# Tuning a nanobody against a TfoX domain protein

The target was a TfoX C-terminal domain-containing protein from unclassified Betaproteobacteria, possibly represented here by a single domain. Its binding site combined helical surfaces with the loop at the end of the chain.

Target sequence: MGCPACGLEHGLPEADIPLADVPNLGKVSAGWLQQVGLRTFADLQAMGSVRAWLLIEALGIKPSLNLLYAMEGALHGSHWLEVKRQRKTELLTQLEASREQGLI

Starting nanobody, numbered sequentially along the chain: QVQLVESGGGLVQAGDSLRLACAASGIGILVLVMGWFRQAPGKEREYIARIKPATGDTYYADSVKGRYTISRDNAKNTAYLQMNSLKPEDTANYYCAATVVLLLGPRRVVQDYWGQGTQVTVSS

In silico complex, binder last:
Amino acid sequence: MGCPACGLEHGLPEADIPLADVPNLGKVSAGWLQQVGLRTFADLQAMGSVRAWLLIEALGIKPSLNLLYAMEGALHGSHWLEVKRQRKTELLTQLEASREQGLI
Amino acid sequence: QVQLVESGGGLVQAGDSLRLACAASGIGILVLVMGWFRQAPGKEREYIARIKPATGDTYYADSVKGRYTISRDNAKNTAYLQMNSLKPEDTANYYCAATVVLLLGPRRVVQDYWGQGTQVTVSS
């Protein structure tokens, strides 16, 4: 039996699922992701949570860190609250490193 | 088709200033990030600075912080790199780069573009 809240075995969505249907994500965040070229779970997998968050920020939107945790949780089959509790410092370090090593 | 048009490089003396420009040409584009890398002979490419045109938010590498200033003119899709107090160590090929959303087409696409590079040489 997979995750009861999402109904998926070990929490990973199918690659072609639209982002609005991905657990942890909603219509608003899926819309923001669509503005930077992401439509499906596979697109998010390819870009990664940190770059996606930074591109949304580059649009002039002020995404919350909860969105970062939500995307990371979706990518790894974890609830965003678990990501926040256990990986916040790691993910913030990745954000800063991306700003130092790339165009974001 | 998007192109980055670079200008402003050249030969200067230590202590001089120089201003680079990078213009993103093309129709139906939204520039999310513009910036510069540099590469000196025999060295790894170094990320120097970038600006997010929508917000004006900037980042500078420690090696140039306080000496370089990046700015933008959104009407021209152009970023400028003002380089002050230049040192021989700043000698490098400077590459403009941009992250752009392509708005024309069936869906939006994010693409990275690179300029051809412009040489900056700082003599003693």
């Amino acid at each position: 039996m997979g995750c009861p809240a999402c109904g998926l075995e070990h929490g990973l969505p199918e690659a072609d699922i639209p982002l609005a249907d991905v657990p942890n994500l909603g219509k608003v965040s899926a819309g923001w992701l669509q503005q930077v070229g992401l439509r499906t779970f596979a697109d998010l997998q390819a870009m990664g949570s940190v770059r996606a968050w930074l591109l949304i920020e580059a649009l002039g939107i002020k995404p919350s860190l909860n969105l970062l945790y939500a995307m990371e949780g979706a990518l790894h089959g974890s609830h965003w609250l678990e990501v926040k509790r256990q990986r916040k410092t790691e993910l913030l370090t990745q954000l800063e490193a991306s700003r130092e090593q790339g165009l974001i | 088709q998007v192109q980055l048009v670079e200008s402003g490089g050249g030969l200067v003396q230590a202590g001089d200033s120089l201003r680079l420009a990078c213009a993103a040409s093309g129709i139906g584009i939204l520039v999310l990030v513009m910036g510069w890398f540099r590469q000196a002979p025999g060295k790894e490419r170094e990320y120097i600075a970038r600006i997010k045109p929508a917000t004006g938010d900037t980042y500078y590498a420690d090696s140039v912080k306080g000496r370089y200033t990046i700015s933008r003119d959104n009407a021209k899709n152009t970023a400028y790199l003002q380089m002050n107090s230049l040192k021989p160590e700043d000698t490098a090929n400077y590459y403009c780069a941009a992250t752009v959303v392509l708005l024309l087409g069936p869906r939006r696409v994010v693409q990275d573009y690179w300029g051809q590079g412009t040489q900056v040489t700082v003599s003693s």

At the outset, the nanobody's Leu32 and Val110 rested on the target's helices, while its Val33, Tyr47 and Ala97 met the tail around target Leu103. Salt bridges joined binder Lys52 to target Glu57 and binder Asp112 to target Arg51.

Each trial changed the best nanobody so far, called the parent sequence, and was compared with it. All structures and binding effects here, however plausible, were computed rather than measured.

## Trial 1: V33H

Val33, in the binder's first recognition loop (CDR1), lay against target Leu103 and Ile104. Changing it to histidine brought a predicted loss. His33 met target Ala58 instead, the nanobody shifted, and its Tyr59 left target Glu100. A larger, polar ring probably fitted the hydrophobic tail less well than compact valine.

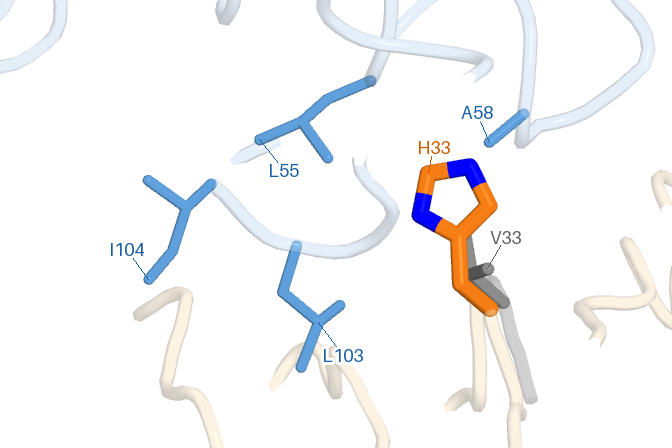
V33H near target Leu55, Ala58, Leu103 and Ile104, with the old side chain gray, the new one orange and target residues blue. These views use one predicted model apiece and draw its polar contacts as dashes; the discussion ignores those that don't recur across predictions.

## Trial 2: K52N and A98I

Lys52 in CDR2 paired with target Glu57 and touched Ala58, while Ala98 in CDR3 grazed target Leu103. With asparagine and isoleucine in their places, predicted affinity fell sharply, and no reliable binding arrangement emerged. Losing the salt bridge or adding bulk near the tail could have been responsible.

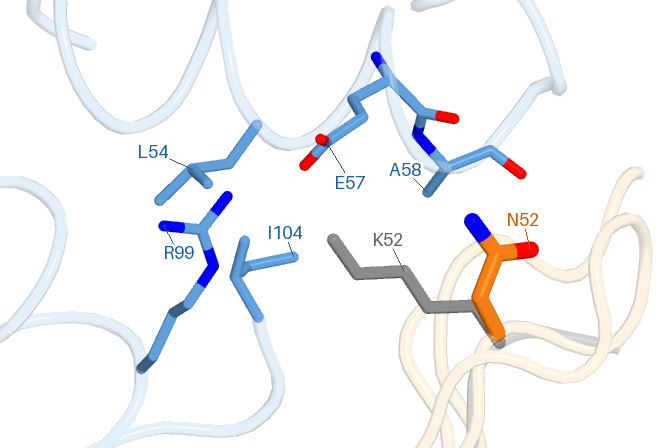
K52N overlaid on the parent's pose, near target Glu57, Ala58 and Arg99.

## Trial 3: L32F

The binder's Leu32 sat on a hydrophobic patch formed by target Leu55, Ala58 and Leu59. Phenylalanine was predicted to weaken binding greatly, and the complex could not be modelled with confidence. Both side chains are hydrophobic, so shape was the likelier problem: a broad, rigid ring may not fit where leucine did.

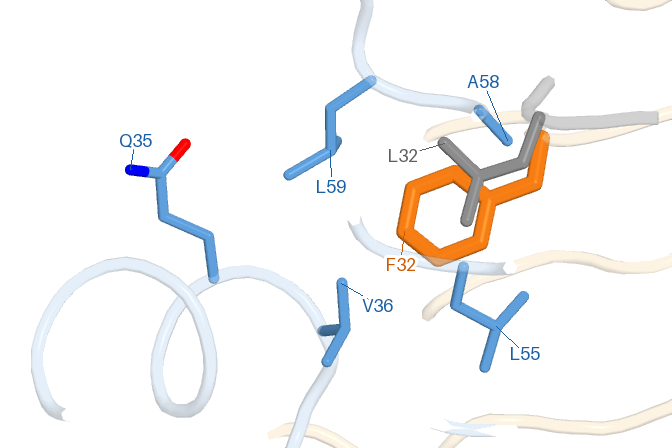
L32F beside target Val36, Leu55, Ala58 and Leu59.

## Trial 4: V33M and R50I

This trial changed the binder's Val33, which touched target Leu103 and Ile104, and its Arg50, which skimmed target Arg99 and Leu103. The predicted effect was negative.

Met33 kept only target Leu103, while Ile50 met target Gly102 and Leu103. Binder Tyr59 lost target Glu100, and binder Arg108 lost its hydrogen bond to the backbone of target Gln35. Repacking around the tail may have disturbed the wider fit, though neither change was isolated.

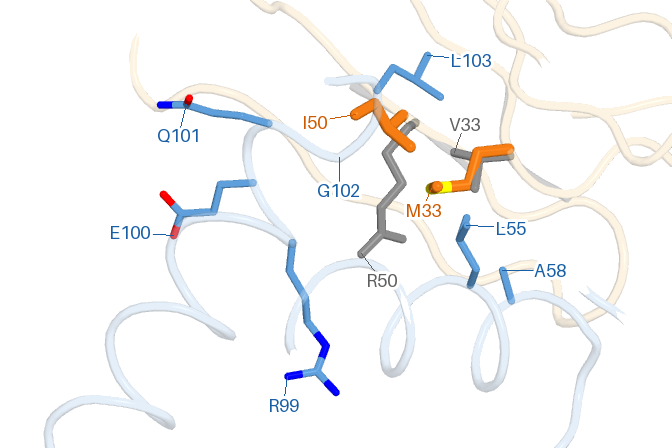
V33M and R50I with target residues including Arg99, Gly102 and Leu103.

## Trial 5: V110E

Val110 in CDR3 nestled against target Val36 and Leu55. Glutamate there produced a large predicted loss and left the nanobody's placement uncertain. A charged group is costly to remove from water, and this largely hydrophobic spot probably offered too little in return.

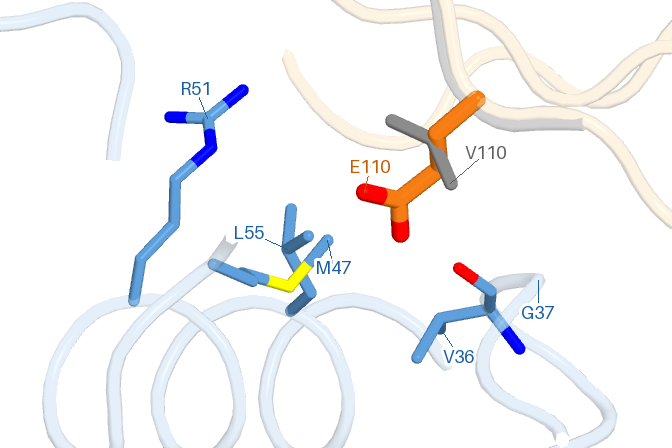
V110E overlaid on the parent's pose, near target Val36, Arg51 and Leu55.

## Trial 6: L30N

Leu30 in CDR1 only brushed target Leu59. When it became asparagine, predicted affinity rose, and L30N entered the parent sequence.

Asn30 touched target Leu59 just as lightly, and binder Arg108 lost its hydrogen bond to the backbone of target Gln35. These contacts do not explain the gain, although an effect on the loop's shape is possible.

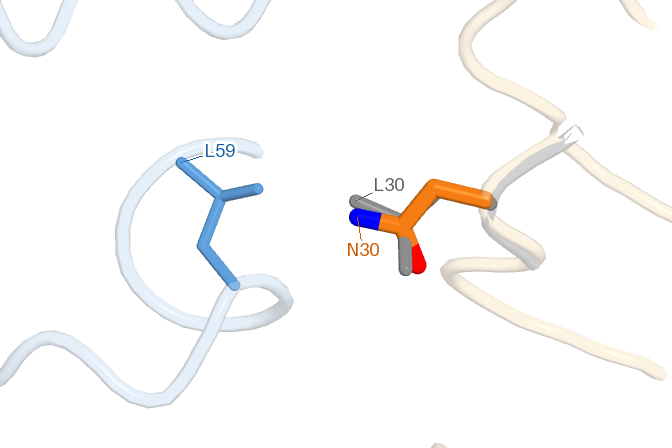
L30N beside target Leu59.

## Trial 7: K52N and V110N

Asparagine replaced both the binder's Lys52, the partner of target Glu57, and its Val110, which lay on target Val36 and Leu55. Predicted affinity decreased steeply, with no dependable model of the complex. The pair removed a charge and a hydrophobic side chain at once, so this trial could not separate their effects.

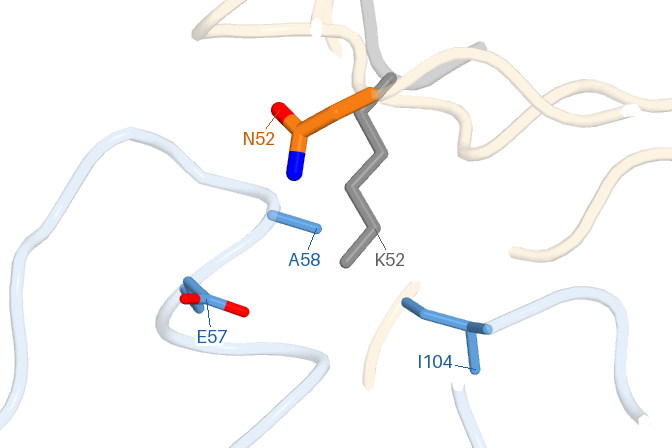
K52N overlaid on the parent's pose, near target Glu57, Ala58 and Ile104.

## Trial 8: V110N

Here the binder's Val110, still against target Val36 and Leu55, became asparagine on its own. The result was a large predicted loss, without a trustworthy pose. In this parent sequence, the amide may have found no partner to compensate for valine's packing. Because V110N alone sufficed, the previous loss could not be pinned on K52N.

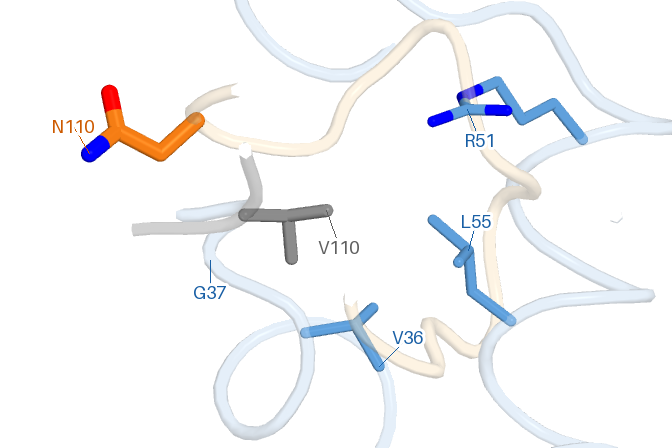
V110N overlaid on the parent's pose, near target Val36, Gly37, Arg51 and Leu55.

## Trial 9: L32K and V101Y

The binder's Leu32, then touching target Ala58 and Leu59, became lysine, and its Val101, at the fringe of target Gln35, became tyrosine. Together they were predicted to weaken binding severely. No convincing complex formed in the model. A charge on the hydrophobic patch is a plausible cause, but tyrosine's bulk may also have mattered.

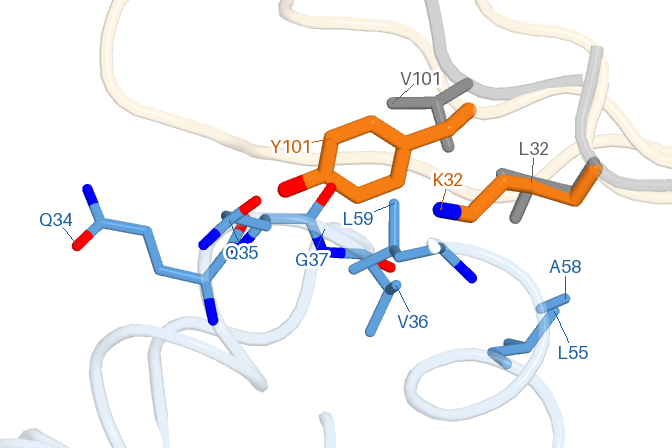
L32K and V101Y overlaid on the parent's pose, near target Gln35, Ala58 and Leu59.

## Trial 10: Y59Q

Tyr59 in CDR2 leaned on target Glu100 and hydrogen-bonded to its backbone. Glutamine left predicted affinity about the same and was not kept.

Gln59 bonded to the backbone of target Arg99 instead. In the binder's framework, Phe37 gained target Leu103, while Tyr47 lost its packing against target Glu100 and Leu103 and its bond to the Gly102 backbone. The exchanges may have roughly cancelled.

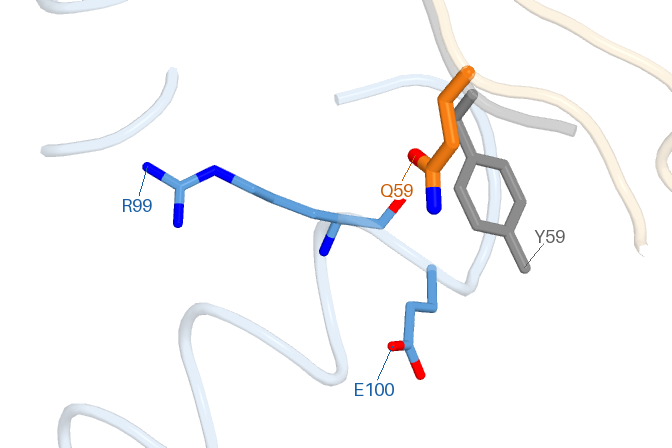
Y59Q beside target Arg99 and Glu100.

## Trial 11: Y59Q and T99V

The same change at binder Tyr59, beside target Glu100, now came with valine in place of Thr99, a CDR3 residue in faint contact with target Arg51, Leu55 and Leu103. Predicted affinity increased, and both changes were carried forward.

Val99 settled against target Leu55, whereas Gln59 made only glancing contacts. Binder Tyr47 again lost target Leu103 and its bond to Gly102. Since Y59Q alone had been neutral, T99V probably drove the gain, perhaps in concert with it. Valine swaps threonine's hydroxyl for a methyl group, which suits a leucine neighbor without adding much bulk.

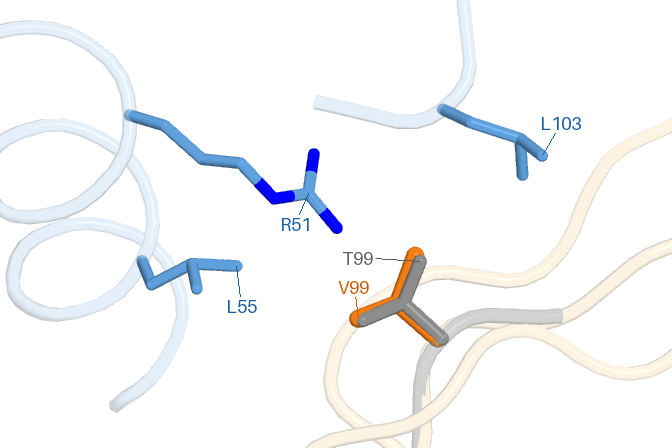
T99V among target Arg51, Leu55 and Leu103.

## Trial 12: A54Y

Ala54 in CDR2 lay just within reach of target Ala58 and Leu59. With tyrosine there, the predicted effect was strongly negative, and the binding geometry was unresolved. There was probably too little room for a large ring so near the target helix.

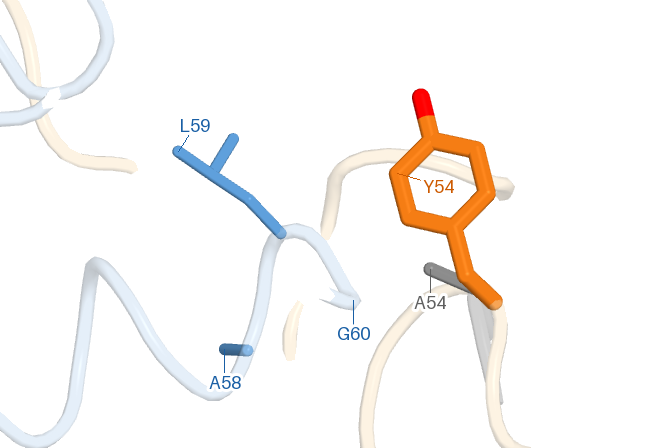
A54Y overlaid on the parent's pose, near target Ala58, Leu59 and Gly60.

## Trial 13: P53M

The binder's Pro53 had no consistent contact with the target. Methionine made little predicted difference, so the parent sequence stood.

Met53 likewise found no lasting partner. Binder Arg50 gained target Leu103, while binder Leu32 and Lys52 lost target Leu55 and Ala58, respectively. Lying outside the contact surface may have made this position tolerant.

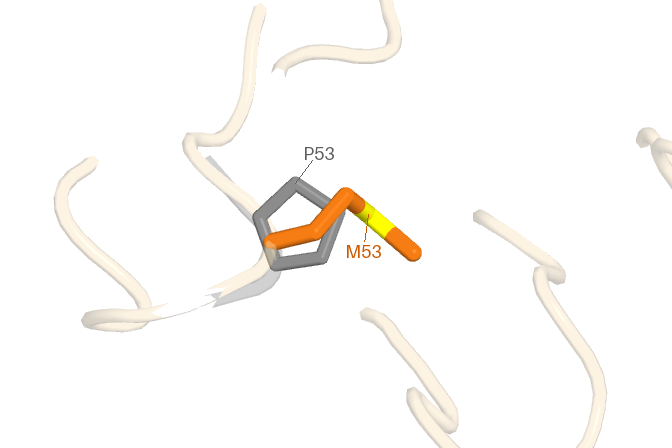
P53M, with no target residue close enough to draw.

## Trial 14: N30G

The binder's Asn30, in light contact with target Leu59, was changed to glycine. Predicted affinity fell a long way. Gly30 held no steady contact, and the nanobody moved on the target. Glycine's flexibility may have loosened CDR1, which also carries Leu32 and Val33.

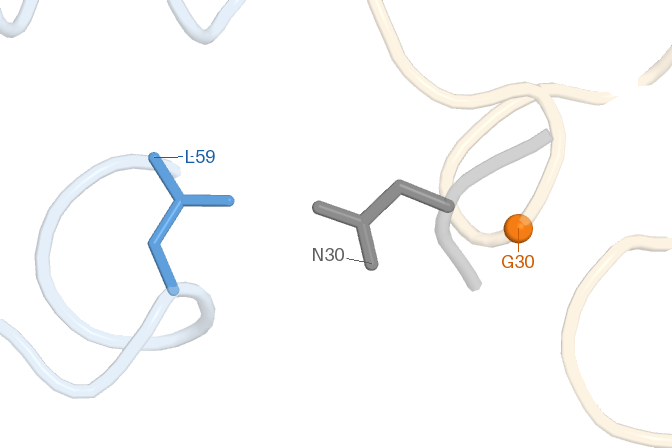
N30G beside target Leu59.

## Trial 15: L32W and T55Y

The binder's Leu32, now against target Val36, Leu55 and Leu59, became tryptophan, while its Thr55, grazing target Gly60, became tyrosine. A large predicted loss followed, and the nanobody could not be placed reliably. Crowding at binder position 32 would agree with the phenylalanine result, although T55Y could have contributed.

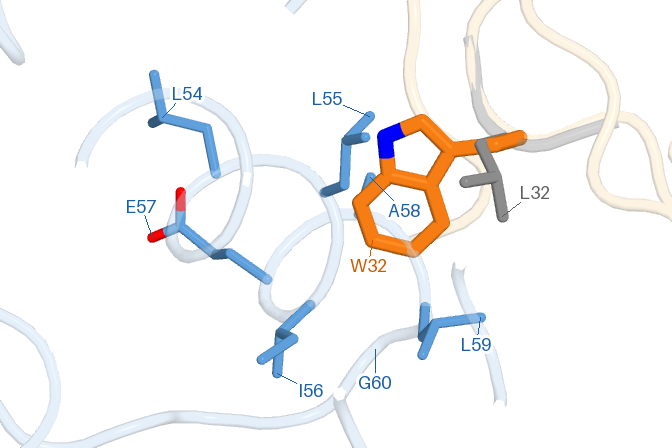
L32W overlaid on the parent's pose, near target Leu55, Ala58 and Leu59.

## Trial 16: G35Y and K52G

The binder's Gly35 had no regular target partner, whereas its Lys52 paired with target Glu57 and touched Ala58. Changing them to tyrosine and glycine was predicted to weaken binding drastically. No well-defined complex remained to inspect. Tyrosine may have crowded the nanobody's own structure, or removing the lysine may have cost useful contacts.

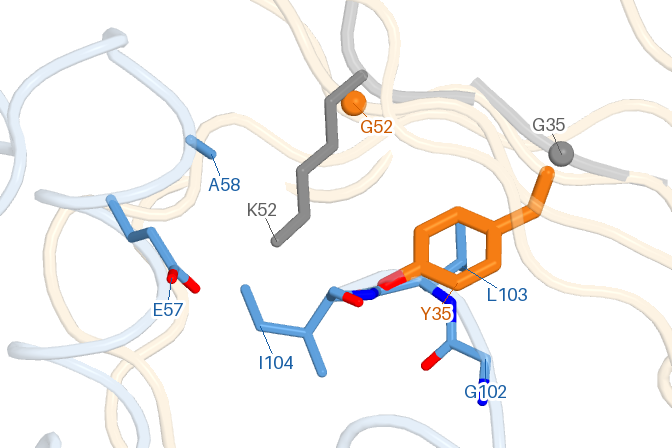
K52G and G35Y overlaid on the parent's pose, near target Glu57, Ala58, Leu103 and Ile104.

## Trial 17: V110N

Asparagine again replaced the binder's Val110, which by now rested only on target Val36, in a parent sequence carrying L30N, Y59Q and T99V. The change was predicted to strengthen binding and was kept.

Asn110 hydrogen-bonded to the backbone of target Val36 and lay against Gly37 and Met47, while binder Ala54 gained target Leu59. Only Y59Q and T99V distinguished this design from the one in trial 8. Perhaps Val99, by covering target Leu55, had freed binder position 110 for a polar role.

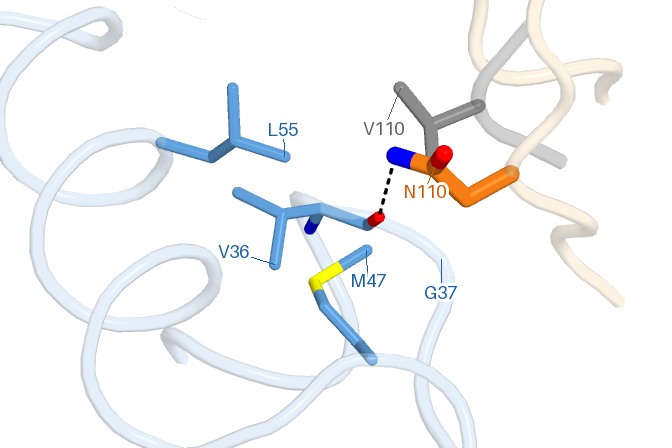
V110N among target Val36, Gly37, Met47 and Leu55.

## What this target wants from a binder

The best design came from trial 17 and combined L30N, Y59Q, T99V and V110N. It showed a large predicted gain over the start, with a confidently modelled interface.

Final sequence: QVQLVESGGGLVQAGDSLRLACAASGIGINVLVMGWFRQAPGKEREYIARIKPATGDTQYADSVKGRYTISRDNAKNTAYLQMNSLKPEDTANYYCAAVVVLLLGPRRVNQDYWGQGTQVTVSS

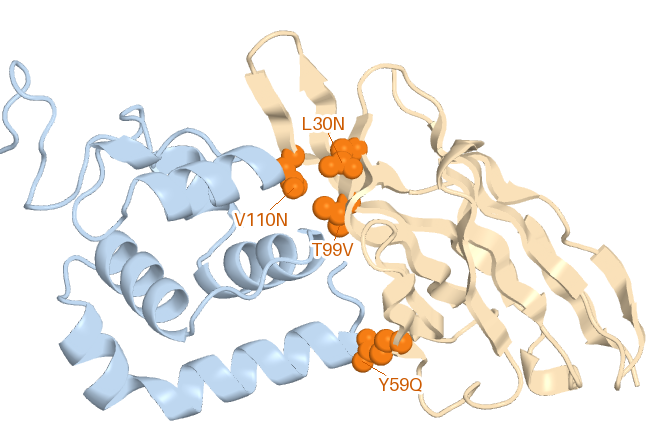
The final complex, with the target pale blue, the binder pale orange and side chains that differ from the start as orange spheres.

The predictions favor modest, aliphatic side chains on the target's hydrophobic surfaces. Binder Leu32, Val99 and Val101 covered the region around target Val36 and Leu55, and binder Ala54 met target Leu59. At the tail, binder Val33 and Ala97 joined framework Phe37 around target Ile104, while binder Tyr47, Arg50 and Gln59 lined target Glu100 to Gly102.

Polar residues were favored in particular settings. Binder Asp112 kept its salt bridge to target Arg51, and Asn30 outperformed leucine and glycine in CDR1. Binder Asn110 reached the target backbone, but helped only once Y59Q and T99V were present. Keeping binder Lys52 looks prudent, although it was never changed alone and ended up touching target Ala58 without its original salt bridge.

The predictions argue against aromatic rings at binder positions 32 and 54, histidine at 33, glycine at 30 and, at least in the starting design, glutamate at 110. Lysine at 32 and methionine at 33 are also suspect, though each was tested only alongside another change. Overall, they favor snug hydrophobic packing, with polar groups at the interface placed where a partner is within reach.